Researcher: The target is phosphoserine phosphatase from core chlorophytes: MGGTVEFKEALRTRLGVMHPSRQAVDKFLADHPHRVTKGIPELVALLKARGQEVFLVSGGFRQIIHPLAESLGIPLSHVFANSILFDHDGRYAGFDESEFTCRSGGKPAAIRHIKEKYGYEEVVMVGDGATDAEARTEGAASLFIGYGGVVVRPGVAAKADWYIMDIQQMIDVLKAAPPANAQ

The starting design is a 64-residue minibinder: SIEEKRKELKRLLSPYSPEVRKNILKILKILGSSLTKSFVKSVYDTEEEIRKAEEEDPELFKDN

In silico complex, binder last:
């Protein structure tokens, strides 16, 4: 069974059952304010202070991800996620099938695109899921940091170059590192 | 001071195997280089949040 067809069809099936209207999505967002994992705002600020660009690459929806990105000071051009489409009456009208993240291999593909567009040589992926671990592959992420602070997934931990239980672990190590030119 | 930072880094890395220590040092090199960029994934899975919301209110998205 082809991974691209299987992943996209699974997404189509779930949304087809939900039929989320614009109003339902807006209500969901109002009732479920975004939550940021402890340490992420400090980590993002630290990375930015060191001249690093931060991108969000997620299988989730832009409607949910964009408020999170804005709260972290991440430009929306640095967000790669799925999009729910609505007609002019606000009824569900499908999803944007052109997004990298709606298909198998979507996270590696998004990373390759980012590397080409912005000229990056090396990329570190941080995530908690199997698709994040998959992003560590030829031409995409060079290294993968697995995060297990919400749920420990042994298969993800086994693939991680570094497995952390708390974002503070990454912050502490970064702060203890000498400046780039001093190394 | 740089020596204080090196001592702290050695302490922070001491619980890890030599192979994991090597990987962490590679990560630091990537994140410390002016040519290096990084990603931070959102820790929320939209599908999981929707699934949890539907468990709490099965009629949540039935308005069309």
């Amino acid at each position: 069974m082809g991974g691209t067809v299987e992943f996209k069809e699974a997404l189509r099936t779930r949304l087809g059952v939900m039929h989320p209207s614009r109003q339902a999505v807006d209500k969901f967002l109002a009732d479920h304010p975004h939550r940021v994992t402890k340490g992420i705002p400090e980590l993002v600020a630290l990375l930015k202070a060191r001249g690093q660009e931060v991108f969000l690459v997620s299988g989730g929806f832009r409607q949910i991800i964009h408020p999170l990105a804005e709260s972290l000071g991440i430009p929306l051009s640095h967000v790669f996620a799925n999009s729910i489409l609505f007609d002019h009456d606000g009824r569900y009208a499908g999803f944007d099938e052109s997004e990298f993240t709606c298909r198998s291999g979507g996270k590696p593909a998004a990373i390759r695109h980012i590397k080409e567009k912005y000229g990056y040589e090396e990329v570190v992926m941080v995530g908690d899921g199997a698709t994040d671990a998959e992003a560590r592959t030829e031409g995409a992420a060079s290294l993968f940091i697995g995060y297990g602070g919400v749920v420990v997934r042994p298969g993800v931990a086994a693939k991680a170059d570094w497995y952390i239980m708390d974002i503070q672990q990454m912050i502490d190590v970064l702060k203890a590192a000498p400046p780039a030119n001093a190394q | 001071s740089i020596e204080e930072k090196r001592k702290e880094l050695k302490r922070l890395l001491s619980p890890y195997s030599p192979e994991v220590r090597k990987n962490i040092l590679k990560i630091l090199k990537i994140l410390g280089s002016s040519l290096t960029k990084s990603f931070v994934k959102s820790v929320y899975d939209t599908e999981e949040e929707i699934r949890k919301a539907e468990e709490e209110d099965p009629e949540l998205f039935k308005d069309n």

Where do they meet?

Modeller: The binder's first two helices cover a largely hydrophobic target patch that includes Val124, Leu143, Trp162, Val173, Leu174 and Ala176, while the rest reaches toward target Phe55 and Phe28. All structures and outcomes here come from comparing computed predictions, with nothing measured.

Researcher: In the binder, do methionine in place of Leu13, glutamate in place of Val20 and asparagine in place of Lys26 compromise recognition of the target?

Modeller: No, predicted recognition improves greatly, and this variant becomes the parent for further swaps. Leu13 grazed target Val173, and Val20 grazed target Asp161 and Trp162; neither replacement keeps a steady contact. Position 26 still brushes target Leu143. The binder sits differently, but these marginal contacts don't explain the gain.

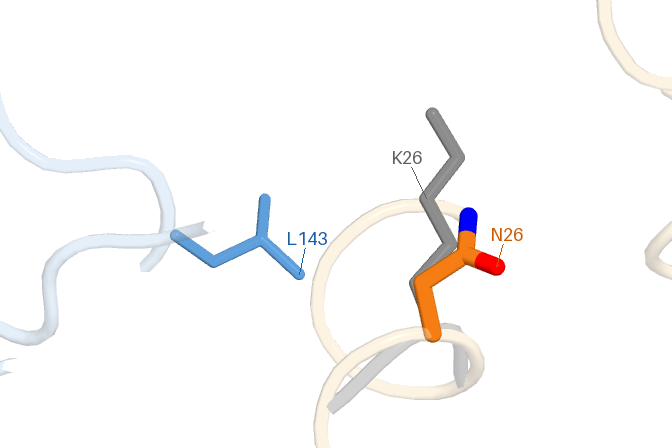
Asparagine replaces Lys26 near target Leu143, with the old side chain gray, the new one orange and target residues blue. Throughout, dashed lines are the polar contacts of just the one model drawn; only those that persist from model to model count as bonds in the text.

Researcher: Are phenylalanines in place of Leu12 and Leu28, with histidine in place of Asn23, likely to harm binding?

Modeller: Yes, they are predicted to be very harmful. In the parent, Leu12 rests on target Asp172 and Val173, Leu28 meets target Val173, Leu174 and Ala177, and Asn23 hydrogen-bonds to the backbone of target Asp161. The variant has no reliable placement, perhaps because rings crowd these sites.

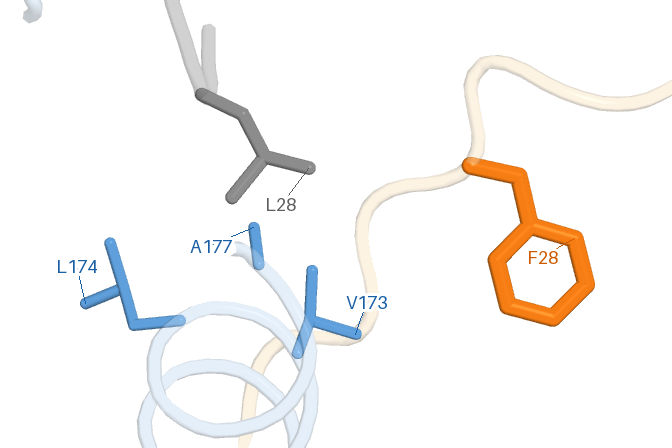
Phenylalanine replaces Leu28, overlaid on the parent's pose beside target Val173, Leu174 and Ala177.

Researcher: I'm curious whether tryptophan in place of Ile2, methionine in place of Leu9 and valine in place of Gly32 leave the target bound more firmly.

Modeller: No, much less firmly, as modelled. The binder repositions, and Met9 reaches beyond target Ala176 to Val173 and Ala177. However, position 2 loses target Pro178, and loop position 32 trades a backbone hydrogen bond with target Ala180 for packing. Branched valine may restrict a turn that glycine allows.

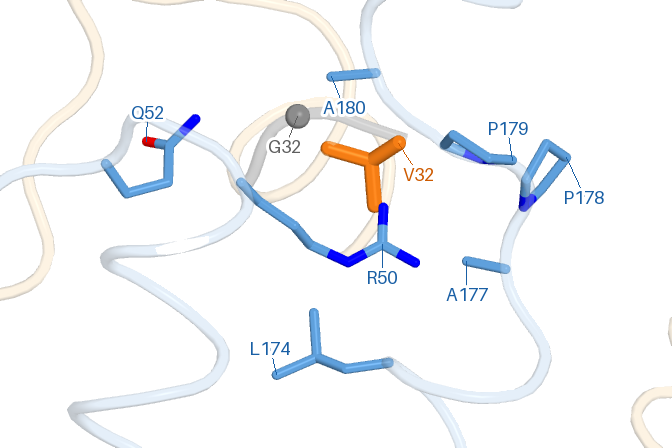
Valine replaces Gly32 near target Arg50, Gln52, Pro178 and Ala180.

Researcher: Would phenylalanine in place of Tyr16 and tyrosine in place of Ile27 help or hurt the interaction?

Modeller: They hurt the predicted interaction badly. Phe16 still lies against target Trp162 but lacks the hydroxyl that bonded to it and to target Gln169. Tyr27 keeps target Ile145 and Trp162, leaves Leu143, and gains Val173 and Met170, including a backbone hydrogen bond to the latter. Binder Ile30 and Leu31 lose target Leu143 and Val124 respectively, suggesting that the ring disturbs neighbouring packing.

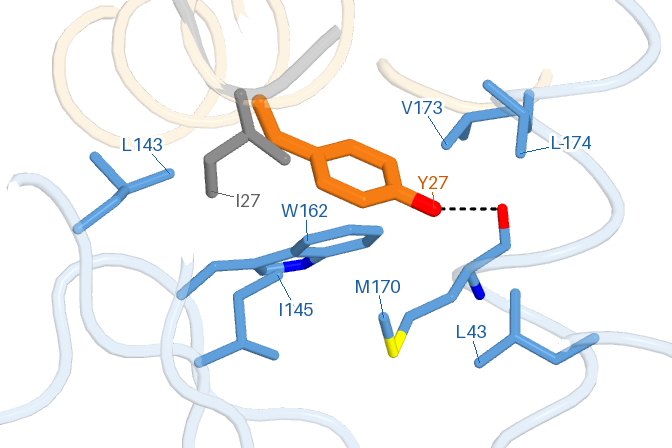
Tyrosine replaces Ile27 among target Leu143, Ile145, Trp162, Met170 and Val173.

Researcher: Do lysines in place of Pro15 and Asn26 compromise recognition?

Modeller: Yes, predicted recognition suffers severely. Position 15 has no steady contact either way, and position 26 still skims target Leu143, yet the binding arrangement changes. Contacts don't account for this; possibly proline's rigidity shapes the loop carrying binder Tyr16.

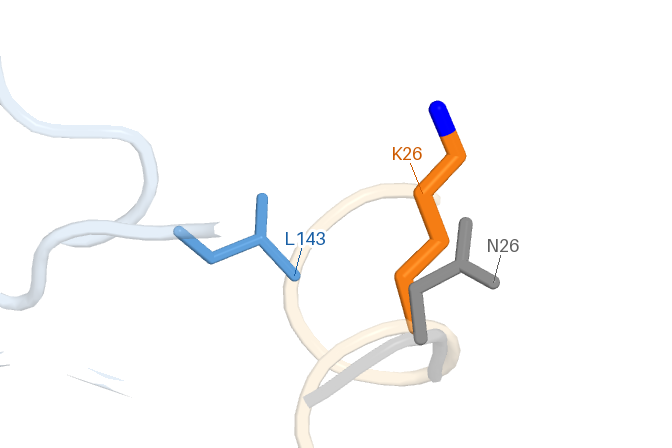
Lysine replaces Asn26 near target Leu143.

Researcher: Are arginines in place of Leu31 and Ser34 likely to be harmful?

Modeller: Yes, expected binding is far worse, with no dependable pose. Leu31 nestles against target Leu47, Val124 and Leu174, while Ser34 makes a backbone hydrogen bond with target Pro178 and touches Ala180. Burying a charge in leucine's greasy site is plausibly costly, though neither swap is tested alone.

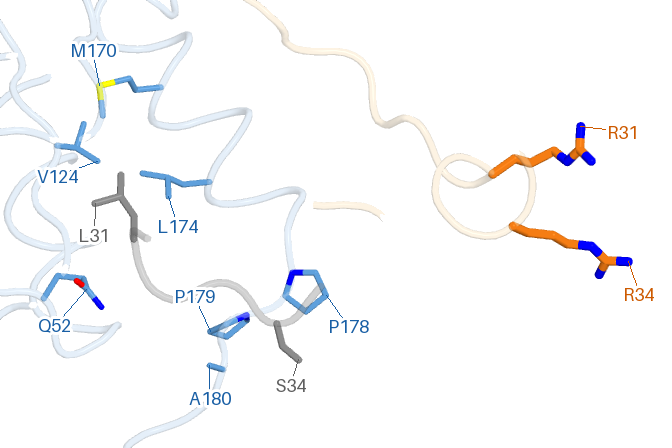
Arginines replace Leu31 and Ser34, overlaid on the parent's pose near target Val124, Leu174, Pro178 and Ala180.

Researcher: I'd appreciate your insight on alanine in place of Tyr16, leucine in place of Ile30 and phenylalanine in place of Ser34. Is the target held more firmly?

Modeller: No, the computed hold is much weaker, and the binder shifts. Ala16 loses target Trp162 and Gln169, and Phe34 loses target Pro178 and Ala180. Leu30 retains target Glu122, Val124 and Leu143, so the two loop swaps seem the likelier causes.

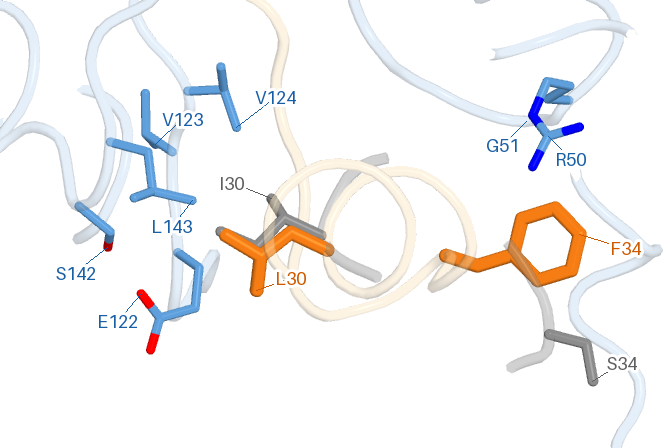
Leucine replaces Ile30 and phenylalanine replaces Ser34, shown with target Arg50, Glu122, Val124 and Leu143.

Researcher: Would alanine in place of Leu9, glutamine in place of Leu12 and valine in place of Leu31 help or hurt?

Modeller: They hurt greatly in the prediction, which cannot place the binder confidently. Leu9 covered target Ala176, Leu12 met target Asp172 and Val173, and Leu31 reached target Leu47, Val124 and Leu174. Shorter or more polar side chains probably weaken the hydrophobic face of both helices.

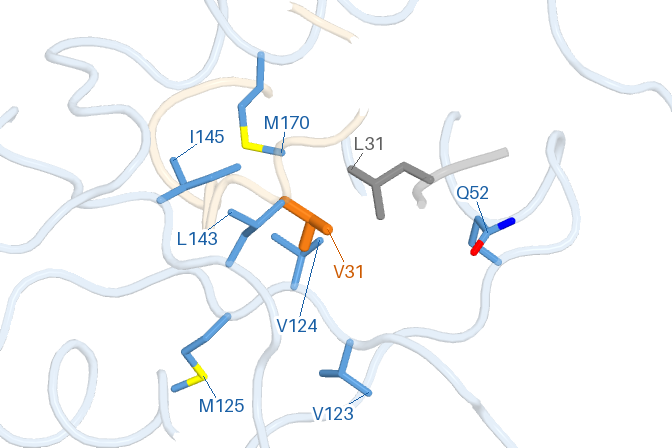
Valine replaces Leu31, overlaid on the parent's pose near target Gln52, Val124 and Leu143.

Researcher: Do arginine in place of Lys5 and threonine in place of Gly32 compromise recognition?

Modeller: Yes, modelled recognition falls sharply, leaving no trustworthy arrangement. Lys5 bonded to the backbone of target Lys175 and lay against Ala176 and Pro178; Gly32 bonded to target Ala180. Threonine is branched like valine, so the loop may again be strained, although arginine could contribute.

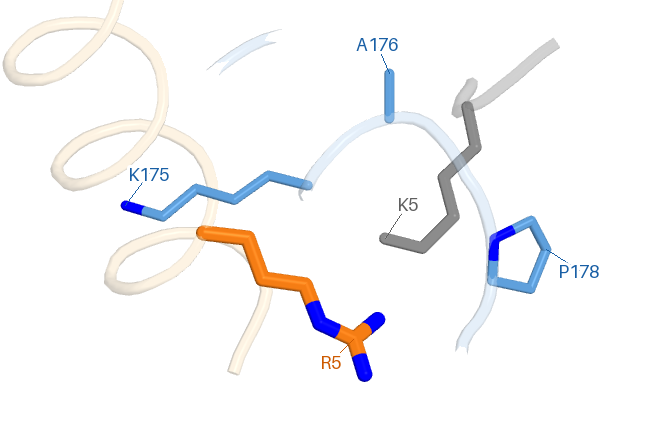
Arginine replaces Lys5, overlaid on the parent's pose beside target Lys175, Ala176 and Pro178.

Researcher: Are lysines in place of Arg21 and Asn26 likely to harm binding?

Modeller: No, they are predicted to be beneficial, and this variant becomes the parent. Position 21 still has no steady contact and position 26 only brushes target Leu143, so the effect looks indirect. Binder Leu31 gains a backbone hydrogen bond to target Arg50, and binder Ser33 bonds to the backbone of target Ala177. Meanwhile, binder Ile2, Ile30 and Gly32 lose their links to target Pro178, Leu143 and Ala180 respectively. Lys26 being acceptable here casts suspicion on the earlier Pro15 swap.

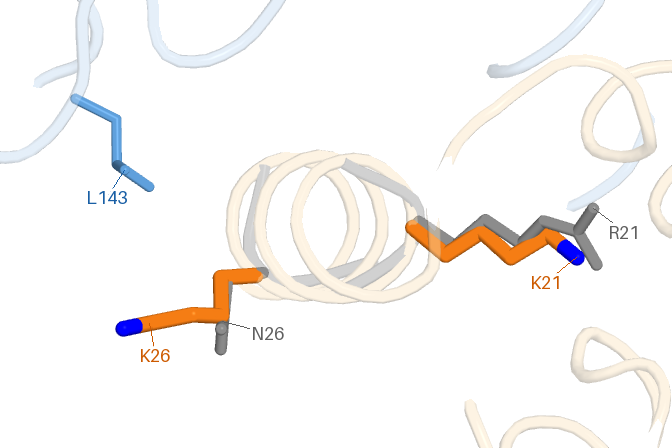
Lysines replace Arg21 and Asn26, shown with target Leu143.

Researcher: I wonder whether lysines in place of Pro15 and Tyr16 hold the target more firmly than this new parent does.

Modeller: No, far less firmly, by prediction. Tyrosine's packing on target Trp162 and hydrogen bonds to Trp162 and Gln169 dwindle to glancing contacts, and the binder sits differently. Flexible lysine seems a poor substitute for that ring, and losing proline may add to the cost.

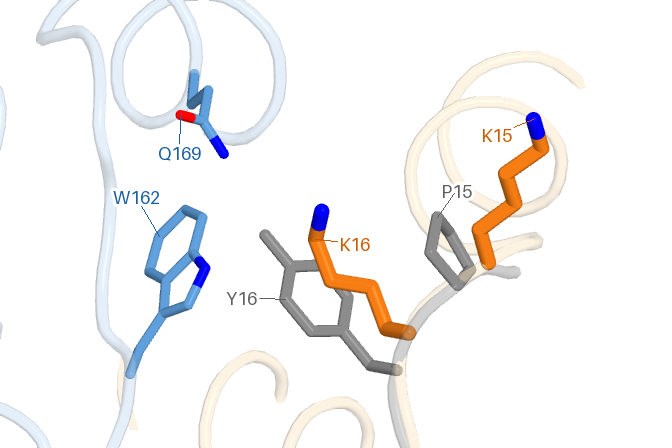
Lysines replace Pro15 and Tyr16 near target Trp162 and Gln169.

Researcher: Would lysines in place of Pro15 and Glu19, with phenylalanine in place of Tyr44, help or hurt?

Modeller: They hurt predicted binding badly. None of the original residues has a steady contact. In the shifted pose, Lys15 grazes target Gln169, Lys19 stays free and Phe44 meets target His34 and Leu68. Hydrogen bonds from binder Lys5 to target Lys175, and from binder Leu31 and Ser33 to target Arg50, disappear. Proline's loss is again a suspect, though not isolated.

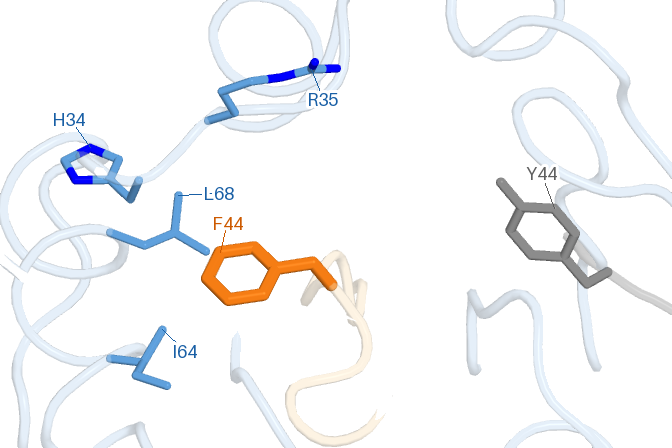
Phenylalanine replaces Tyr44 near target His34 and Leu68, with the parent overlaid on the new pose.

Researcher: Do alanine in place of Ser14 and glutamate in place of Lys37 compromise recognition?

Modeller: Yes, computed recognition is much poorer. Neither original residue engages the target steadily, nor does Ala14. Glu37 gains a backbone hydrogen bond to target Gln52 and packs against Tyr120, but within a different pose. These added contacts leave the decline unexplained.

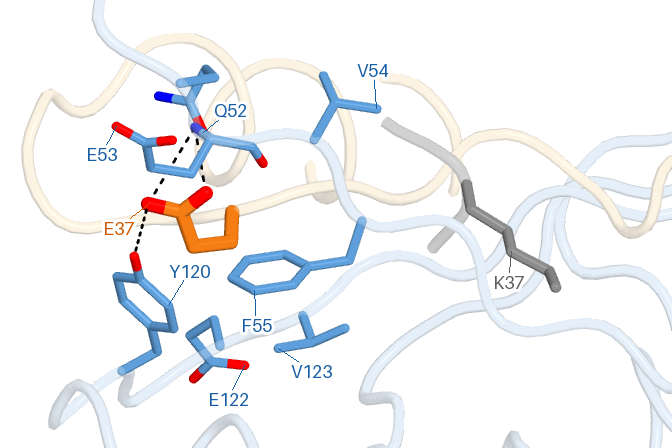
Glutamate replaces Lys37 near target Gln52 and Tyr120, with the parent overlaid on the new pose.

Researcher: Are glycine in place of Glu20 and phenylalanine in place of Tyr44 likely to be harmful?

Modeller: Yes, they are predicted to be very harmful, and no convincing placement emerges. Neither position has a steady target contact in the parent. Glycine favors helices poorly, so it may loosen the second helix, which carries much of the interface.

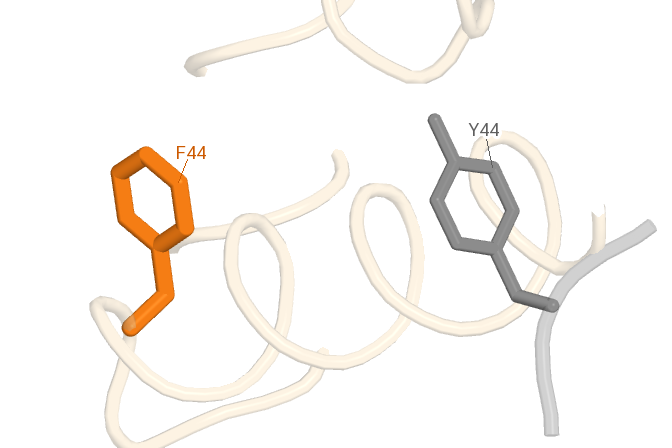
Phenylalanine replaces Tyr44, overlaid on the parent's pose with no target residue close enough to draw.

Researcher: I'm curious whether alanine in place of Lys7, with phenylalanine in place of Tyr44, leaves the target bound more firmly.

Modeller: No, about as firmly, as modelled, so the parent stays. Neither position makes steady contact before or after. Binder Leu9 gains target Val173, while binder Tyr16 loses its bond to target Gln169. Phe44 appears tolerable, which points toward Gly20 in the previous variant.

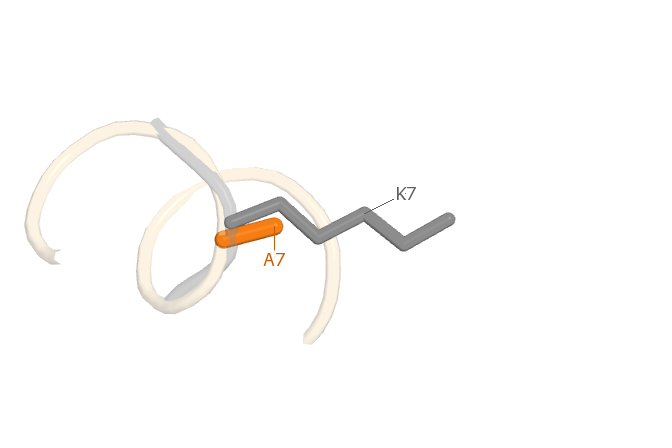
Alanine replaces Lys7, with no target residue close enough to draw.

Researcher: Which design comes out best overall?

Modeller: The current parent, carrying Met13, Glu20 and Lys21, with its original Lys26 restored: SIEEKRKELKRLMSPYSPEEKKNILKILKILGSSLTKSFVKSVYDTEEEIRKAEEEDPELFKDN

Its predicted binding is far better than the starting design's, and its confidently modelled interface lies within the first two helices and adjoining loops.

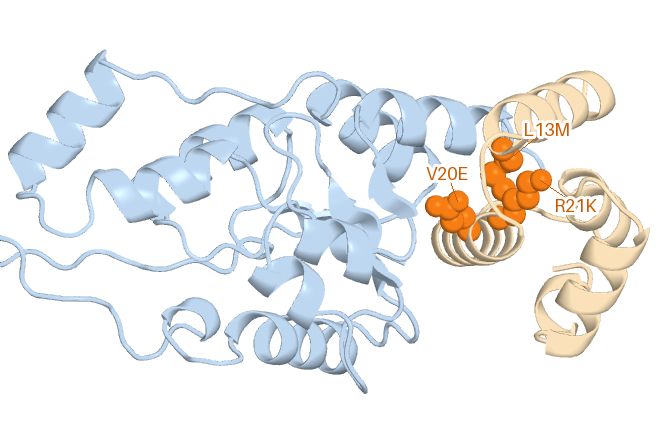
The final complex shows the target in pale blue and the binder in pale orange, with side chains that differ from the start as orange spheres.

Researcher: What does this target want from a binder?

Modeller: The predictions favor aliphatic side chains on its hydrophobic patch: binder Leu9 and Leu12 against the target helix bearing Val173 and Ala176, and binder Ile24, Ile27, Leu28, Ile30 and Leu31 across target Trp162, Val124 and Leu174. At binder position 16, they favor tyrosine, which both packs and hydrogen-bonds. Binder Lys5, Asn23, Ser33 and Ser34 add hydrogen bonds around the edge, mostly to target backbone.

They disfavor rings, charges or shorter side chains in that aliphatic core, replacing binder Pro15 or Gly32, and glycine in the second helix. Because the swaps come in groups, each preference is an inference. The predicted gains come from swaps at positions with little or no target contact, leaving the core side chains intact.